# Nanobody substitutions against a Pirellulales carboxypeptidase regulatory-like domain-containing protein

The target was a carboxypeptidase regulatory-like domain-containing protein from Pirellulales.

Target sequence: MTLGCSGSGGAGVTGKVTYNGAPVEKGSIAFHPVASGTPFGAPVENGEFKAEKATPGKYRTLVRGMRTDAKPPTREEAGDGPLTPSLDYIAEDAAGNSQEVEIAGNGQTIEIAITGAAVK

Starting nanobody, numbered sequentially along the chain: QWQLVESGGGLVQAGGSLRLSCTASGFIFVIQGFGWYRQTAGNEREWVAFISNSGDTNYADSVKGRFTISRDNAKNTVYLQMNSLKPEDTAVYYCATVYRTPRGSRTYWGQGTPVTVSS

The predicted pose of the binder on its target:
């Protein structure tokens, strides 16, 4: 195991995110506290992220994959739902999404691998 | 609390320009994408423009080349620069974002800022 301790920025967290084996080219990762605290997060670029403000604790991650060409749905497609573009192609309940992680506040590196059918 | 507040609307002559602002609070702004929408009386909200967390943009065909969406992450603010305005652009303009948590997602809307373009 290769640790990325150097260059991690001290109390931050860095990592890699894949979806169905490929890097998430554009997206985000959010860290939501399991108990109490303030959520934090970072953009994902080319499968990598660096969150510089990471308070130690237990968090539930949430990864979004961002489509840059999304168009709003028609009323027929949306039914009673909102007419906002769906940008996130990764389901919240996809395997590997919404997992608990422990943030130690020591500049740790994590890897998130998500699988599942794309959300349209 | 999570909040979006639009400003910058008003009355303008056709061919003129306006810049709308949308200030967000309570969100992790740097990871949010934002959209602008508009609505006329008796119609559904129409998507106008979108900007991703990384700054990629997309536009409805009716505004391409005239409107520009941008963001300033230091100010937690999204802008819509509207040039070459037409009477057809008259609407209430809203910004919106989808906020996701492990417990679910929710779309947040601002209160809207009215724009009137007179001929």
């Amino acid at each position: 195991m290769t640790l990325g301790c150097s260059g991690s920025g001290g109390a931050g967290v860095t990592g890699k995110v894949t979806y169905n084996g490929a890097p998430v080219e554009k997206g985000s990762i959010a860290f939501h506290p399991v108990a109490s605290g303030t959520p934090f997060g970072a953009p994902v670029e080319n499968g990598e992220f660096k969150a510089e403000k990471a308070t130690p604790g237990k968090y539930r991650t949430l990864v979004r994959g961002m489509r840059t060409d999304a168009k709003p749905p028609t009323r027929e497609e949306a039914g009673d739902g909102p007419l906002t573009p769906s940008l996130d192609y990764i389901a919240e309940d996809a395997a590997g999404n919404s997992q608990e992680v422990e943030i130690a506040g020591n500049g740790q590196t994590i890897e998130i691998a998500i699988t599942g059918a794309a959300v349209k | 609390q999570w909040q979006l507040v639009e400003s910058g609307g008003g009355l303008v002559q056709a061919g003129g320009s306006l810049r709308l602002s949308c200030t967000a609070s309570g969100f992790i702004f740097v990871i949010q994408g934002f959209g602008w929408y508009r609505q006329t009386a008796g119609n559904e909200r129409e998507w106008v423009a979108f900007i991703s967390n990384s700054g990629d943009t997309n536009y409805a065909d009716s505004v391409k080349g005239r409107f520009t969406i941008s963001r300033d992450n230091a100010k937690n603010t999204v802008y819509l620069q509207m040039n070459s305005l037409k009477p057809e652009d008259t609407a209430v303009y809203y910004c919106a974002t989808v906020y996701r948590t492990p417990r679910g997602s929710r779309t947040y809307w601002g209160q809207g800022t009215p724009v009137t373009v007179s001929s």

All structures and effects on binding described here were computed predictions rather than measurements.

## Design 1: P102H

P102H, in CDR3, was predicted to leave binding about the same, and the starting design was kept. The binder's Pro102 had rested against the target's His32 and Arg60. Histidine kept the Arg60 contact, gave up His32, reached the target's Leu62 and Ser98, and hydrogen-bonded to the backbone of Thr61. The new interactions may simply have compensated for what proline had supplied.

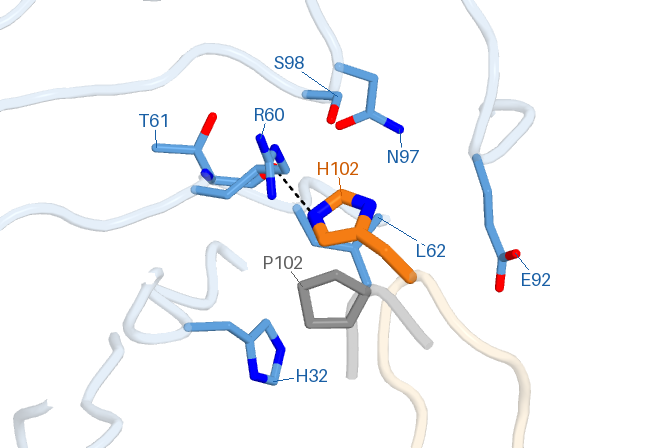
P102H, with the old side chain in gray, the new one in orange and target residues in blue, including His32, Arg60, Thr61, Leu62 and Ser98. Dashes in these pictures mark polar contacts in a single prediction; the text counts only contacts that most of the models share.

## Design 2: Y99G

The CDR3 substitution Y99G made no appreciable difference to predicted affinity and was not retained. The binder's Tyr99 had only grazed the target's His32, and glycine had no consistent partner. Elsewhere, the binder's Tyr37, Trp47 and Phe50 lost contact with the target's Thr84, Pro85 and Leu87, respectively. Even so, the aromatic ring appeared dispensable.

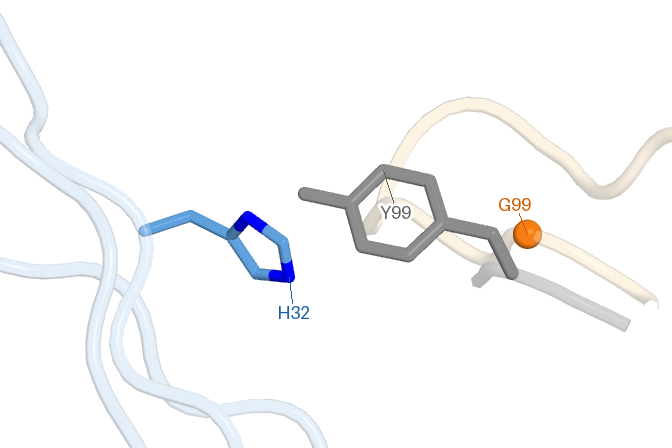
Y99G beside the target's His32.

## Design 3: P102R

P102R was predicted to weaken binding relative to the starting design. Proline had lain against the target's His32 and Arg60, whereas the arginine variant could not be placed reliably. A long, positive side chain might be poorly suited to the neighborhood of Arg60, even though histidine had been tolerated, but no dependable structure was available to check this.

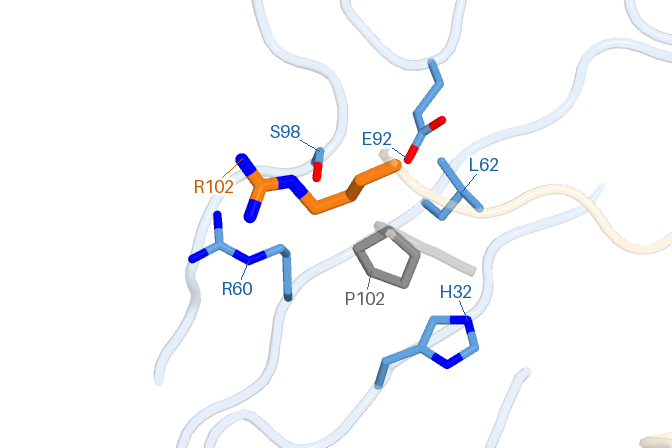
P102R overlaid on the earlier design's pose, with the target's His32, Arg60, Leu62, Glu92 and Ser98.

## Design 4: R100L

With R100L in CDR3, expected affinity stayed roughly level, so the starting design remained the best design so far. The binder's Arg100 had formed a salt bridge with the target's Asp88 while lying against the similarly charged Arg64. Leucine instead contacted the target's Leu62 and Arg64. Nonpolar packing and relief of repulsion may have offset the loss of that salt bridge and of some framework contacts.

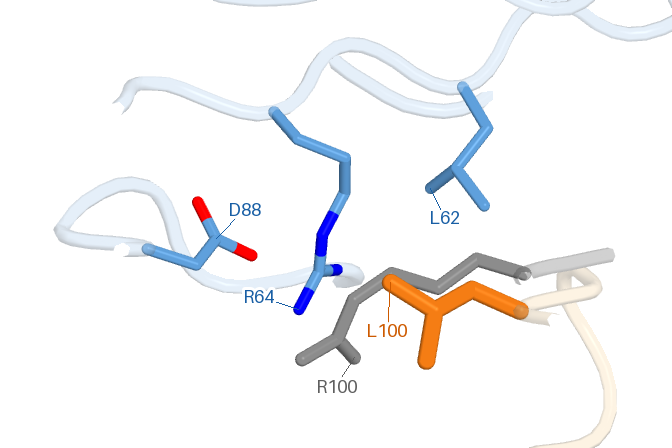
R100L with the target's Leu62, Arg64 and Asp88.

## Design 5: V30I

V30I, in CDR1, was expected to enhance affinity, and this became the best design so far. The local contacts did not explain the gain: valine had sat against the target's Pro43, while isoleucine only brushed Gly41, Ala42 and Pro43. Farther away, the binder's Arg100 gained contact with the target's Leu62 and a hydrogen bond to the Ile90 backbone. The larger side chain may therefore have acted indirectly, by adjusting how the nanobody sat.

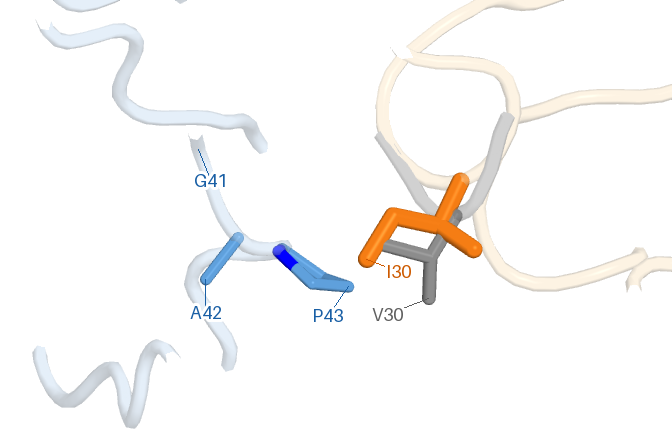
V30I next to the target's Gly41, Ala42 and Pro43.

## Design 6: D56Y

Adding D56Y in CDR2 to the V30I design gave a predicted loss. The binder's Asp56 had formed a salt bridge with the target's Lys26, whereas tyrosine made only glancing contact with Ala70 and Leu87. The binder's Ile31, Tyr37 and Glu44 also lost packing against the target. The bulky ring may have disturbed the wider fit without finding a useful surface of its own.

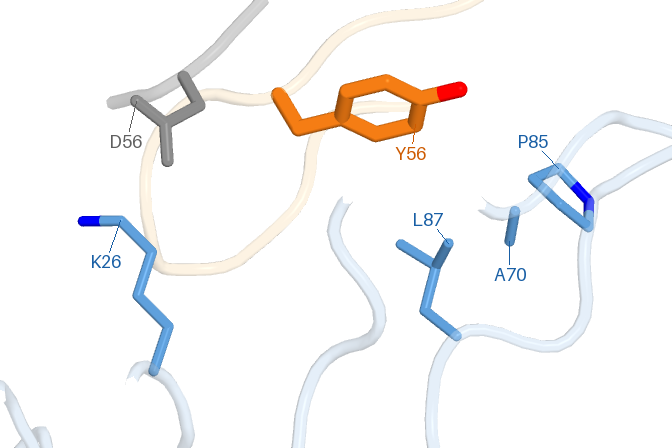
D56Y with the target's Lys26, Ala70, Pro85 and Leu87.

## Design 7: T107V

Predicted binding was essentially unchanged by T107V, near the end of CDR3, and threonine was kept. It had touched the target's Pro82, while the similarly sized valine made no lasting contact. The binder's Arg100 also lost its packing against the target's Leu62. Neither interaction seemed to contribute much in this setting.

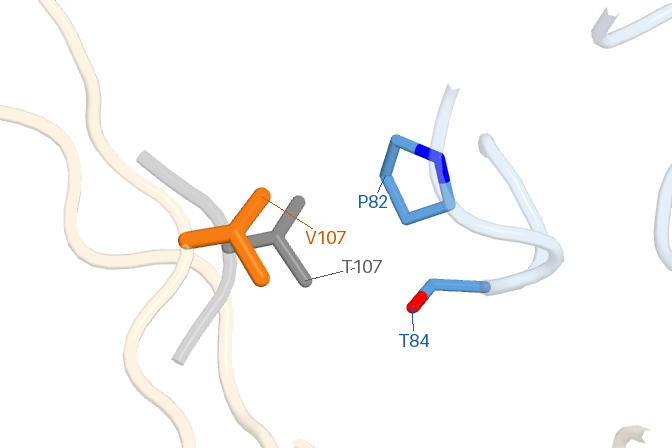
T107V near the target's Pro82 and Thr84.

## Design 8: F50Y

F50Y, in CDR2, was expected to reduce affinity and was set aside. The binder's Phe50 had made light contact with the target's Pro85. Tyrosine settled against the target's Leu87, while the binder's Glu44 lost packing with the target's Arg75. One possible cost was placing a hydroxyl group beside a nonpolar surface without a hydrogen-bond partner.

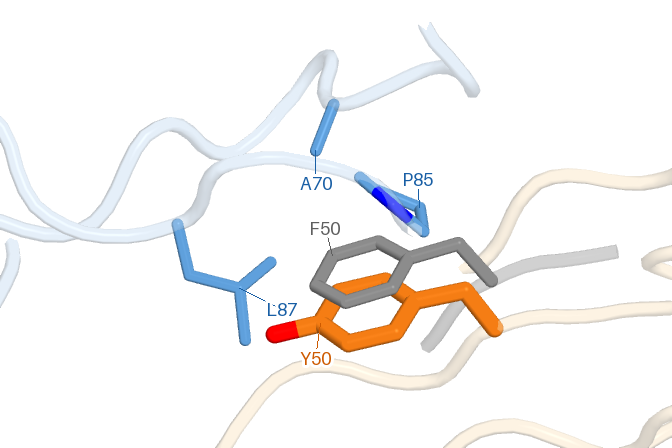
F50Y among the target's Ala70, Pro85 and Leu87.

## Design 9: I28Y

The CDR1 substitution I28Y produced a large predicted loss against the best design so far. The binder's Ile28 had fitted against the target's Pro39, Phe40 and Gly41, and with tyrosine no reliable binding arrangement emerged. This patch may suit an aliphatic side chain better than a longer ring with a polar tip, although no specific clash could be established.

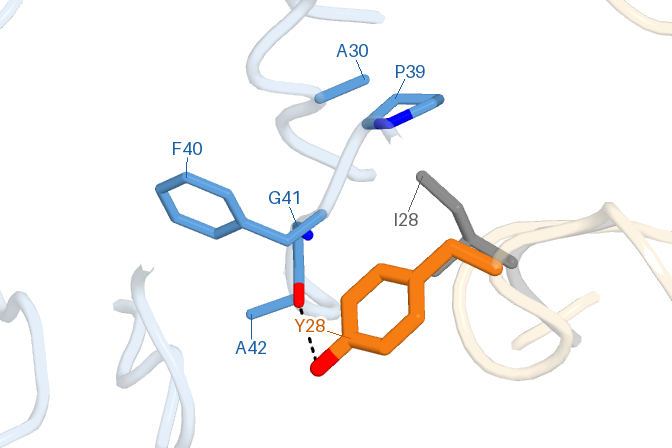
I28Y with target residues including Pro39, Phe40 and Gly41.

## Design 10: G104K

G104K, in CDR3, was predicted to weaken binding. Like glycine, lysine only skimmed the target's Glu92, so the added charge yielded no salt bridge. The backbone of the binder's Arg103 gained a hydrogen bond to that glutamate, but Arg100 lost its contacts with the target's Leu62 and Ile90, and the binder's Glu44 lost packing with the target's Arg75. Replacing a flexible glycine may have shifted the loop unfavorably.

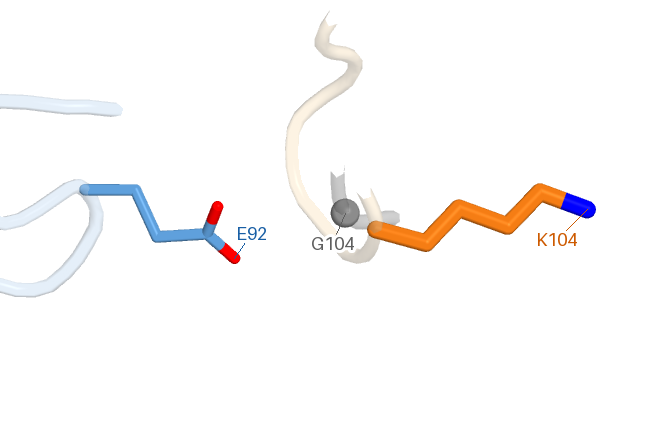
G104K beside the target's Glu92.

## Design 11: S54K

S54K, in CDR2, was expected to reduce affinity sharply. The binder's Ser54 had been in marginal contact with the target's Lys26 and Glu45, and the lysine variant gave no trustworthy complex. Although Glu45 offered an opposite charge, the added bulk or repulsion from Lys26 may have mattered more. That explanation remained tentative.

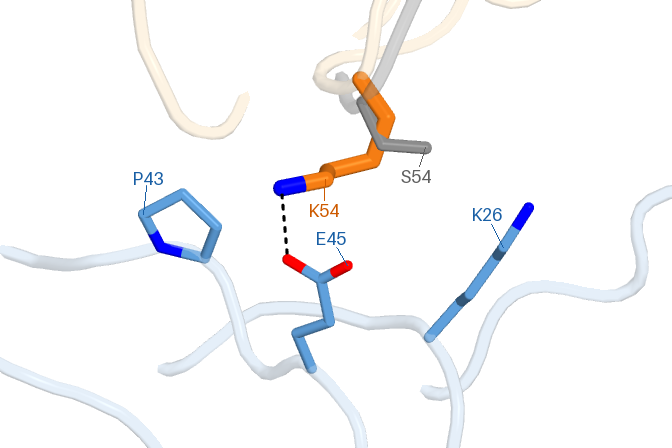
S54K with the target's Lys26, Pro43 and Glu45.

## Design 12: I31H

With I31H in CDR1, binding was predicted to weaken greatly. The binder's Ile31 had covered the target's Ser28, Ala30, Gly41 and Ala42, while the histidine variant's position on the target was uncertain. Those small strand residues plausibly formed a shallow surface that suited a branched hydrocarbon better than a flat, polar ring.

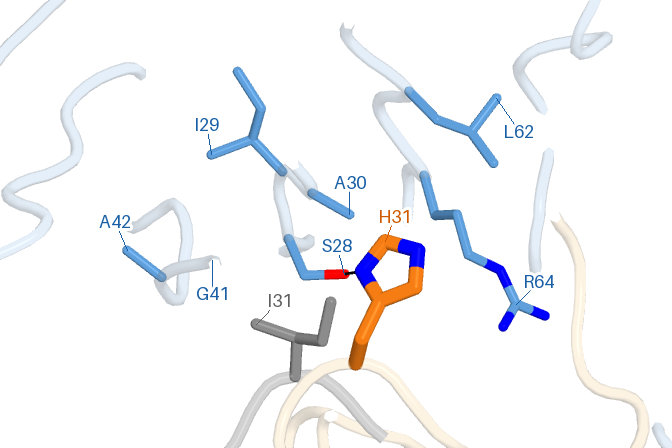
I31H with target residues including Ser28, Ala30, Gly41 and Ala42.

## Design 13: F50E

F50E brought a predicted loss, leaving V30I as the best design so far. Glutamate lay against the target's Pro85 more fully than phenylalanine had, so closer contact alone was not enough. Together with F50Y, this suggested that the position preferred a nonpolar side chain, perhaps because polar groups paid a price for shedding water there.

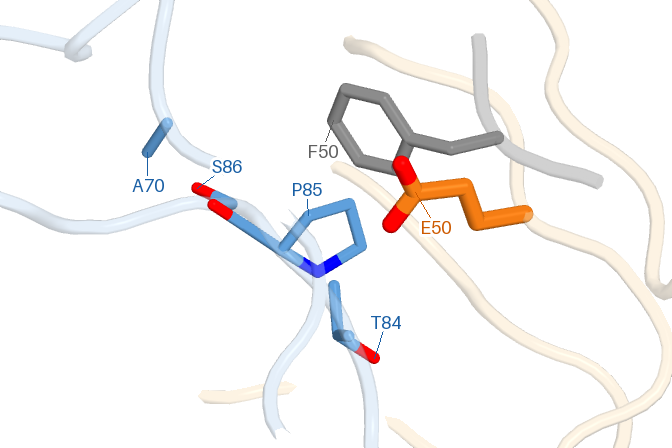
F50E near the target's Ala70, Thr84, Pro85 and Ser86.

## Design 14: P102Q

For P102Q in CDR3, the predicted loss was large. Proline's contacts with the target's His32 and Arg60 gave way to a complex too uncertain to interpret. Histidine had been tolerated here and arginine had not, both before V30I was added. The pattern suggested that a compact ring suited this site better than a flexible polar chain, and that charge alone was not the explanation.

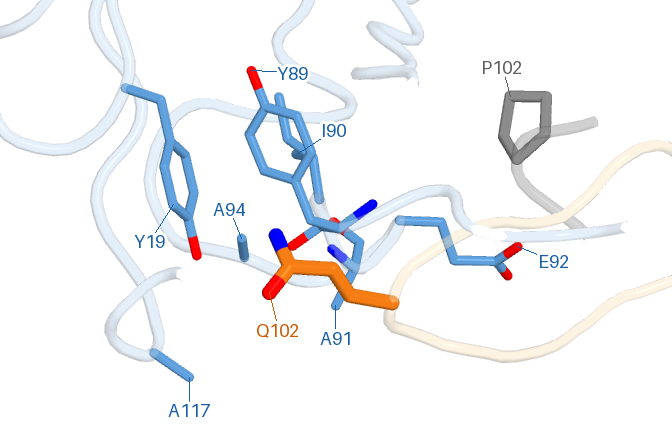
P102Q overlaid on the earlier design's pose, with target residues including Tyr89, Ile90, Ala91 and Glu92.

## Design 15: R100V

R100V was expected to reduce affinity. In the best design so far, the binder's Arg100 lay against the target's Leu62 and Arg64, formed salt bridges with Asp88 and Glu92, and hydrogen-bonded to the Ile90 backbone. Valine retained only the Arg64 contact. It may have been too short to compensate as leucine had, although leucine was tested in the starting design, where arginine had less to lose.

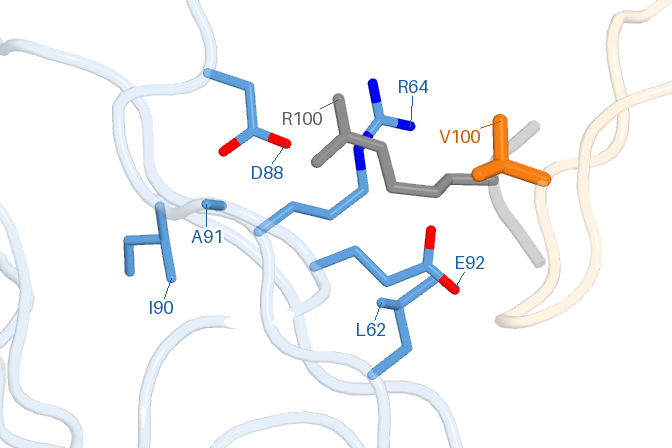
R100V with target residues including Leu62, Arg64, Asp88, Ile90 and Glu92.

## Design 16: G33P

G33P, in CDR1, was predicted to strengthen binding greatly, making V30I+G33P the best design so far. Glycine had made no stable contact, whereas proline nestled against the target's Arg64, Met66 and Leu87. The ring probably filled unused space and may also have stiffened the loop.

In CDR2, the binder's Asp56 gained contact with the target's Thr68, and Asn58 hydrogen-bonded to the backbone of the target's Ala70. The gains apparently outweighed the packing that the binder's Tyr37 and Glu44 lost with the target's Leu83 and Arg75, respectively.

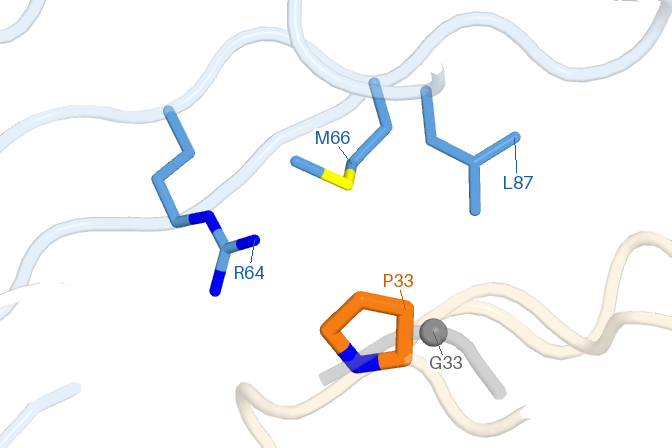
G33P with the target's Arg64, Met66 and Leu87.

## Design 17: S52L

The CDR2 substitution S52L gave a large predicted gain and was carried forward with V30I+G33P. Serine had lacked a consistent partner, while leucine reached the target's Met66, Thr68 and Leu87. Because the binder's Pro33 also touched Met66 and Leu87, leucine probably extended the same hydrophobic cluster.

The binder's Phe50 additionally gained contact with the target's Ala70. There were possible costs too: the binder's Ile28 lost contact with the target's Gly41, and the binder's Lys64 approached the target's positively charged Lys71.

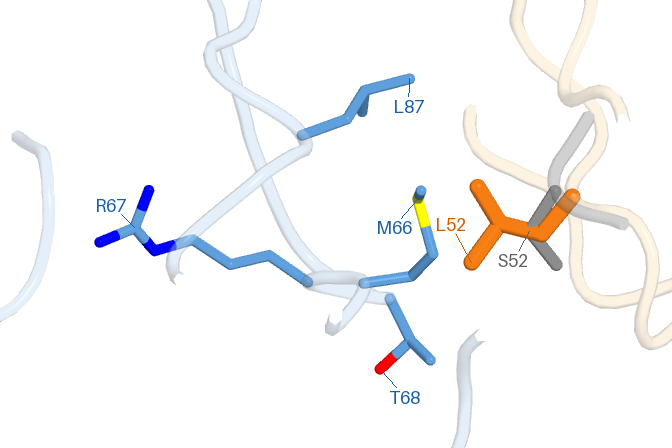
S52L with the target's Met66, Arg67, Thr68 and Leu87.

## Design 18: D56N

D56N, in CDR2, left expected affinity about where it was and was not adopted. Asparagine preserved aspartate's contact with the target's Thr68 but lost both the packing and the salt bridge with Lys26. The charge thus seemed dispensable in this background, suggesting that the earlier predicted loss with tyrosine owed more to size or shape.

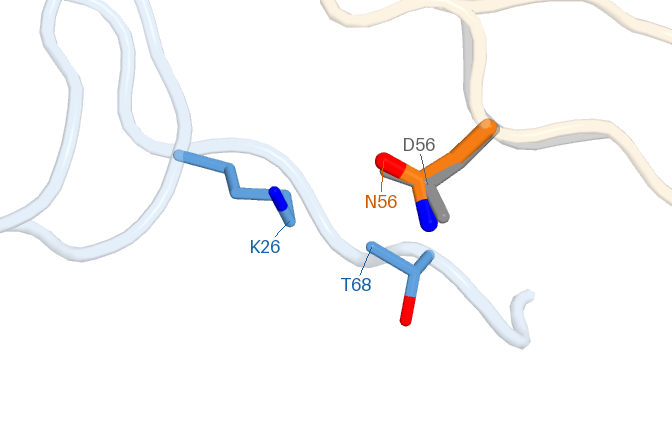
D56N beside the target's Lys26 and Thr68.

## The final design and what the predictions favored

The best design overall was V30I+G33P+S52L, which had a confidently modelled interface and was predicted to bind far more strongly than the starting nanobody.

Final sequence: QWQLVESGGGLVQAGGSLRLSCTASGFIFIIQPFGWYRQTAGNEREWVAFILNSGDTNYADSVKGRFTISRDNAKNTVYLQMNSLKPEDTAVYYCATVYRTPRGSRTYWGQGTPVTVSS

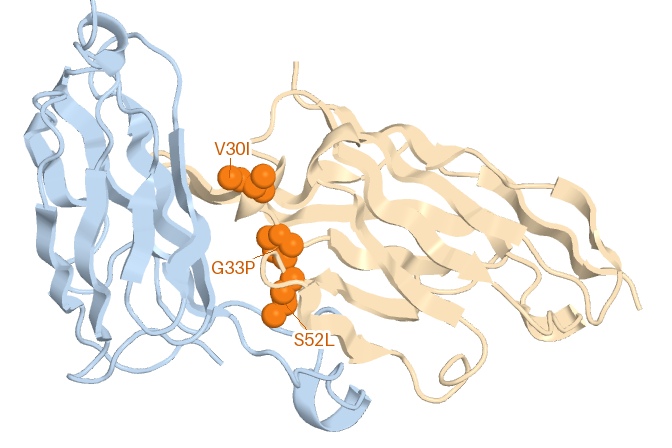
The whole final complex, with the target in pale blue, the binder in pale orange and side chains that differ from the start as orange spheres.

Above all, the predictions favored nonpolar coverage of the target's Met66 and Leu87. The large gains came from proline at binder position 33 and leucine at 52, each replacing a small residue that had not engaged the target. Phenylalanine at 50 adjoined this patch, and the framework's Tyr37 and Trp47 extended the interface along the target's loops.

In CDR1, the predictions favored aliphatic side chains: Ile28 against the target's Pro39 and Phe40, and Ile31 over the small strand residues around Ala42. Isoleucine was also preferred to valine at 30, possibly through an indirect effect. In CDR3, they favored a compact ring at 102, beside the target's Arg60, and enough reach at 100, where arginine paired with the target's Asp88 and Glu92. Leucine was a comparable alternative at 100 in the starting design.

The binder's Tyr99 ring, Thr107 hydroxyl and Asp56 charge each appeared optional where tested. The predictions argued against tyrosine at 28 or 56, histidine at 31, tyrosine or glutamate at 50, lysine at 54 or 104, valine at 100, and arginine or glutamine at 102. Overall, they favored filling unused space with nonpolar side chains and keeping added bulk or polarity away from existing hydrophobic contacts.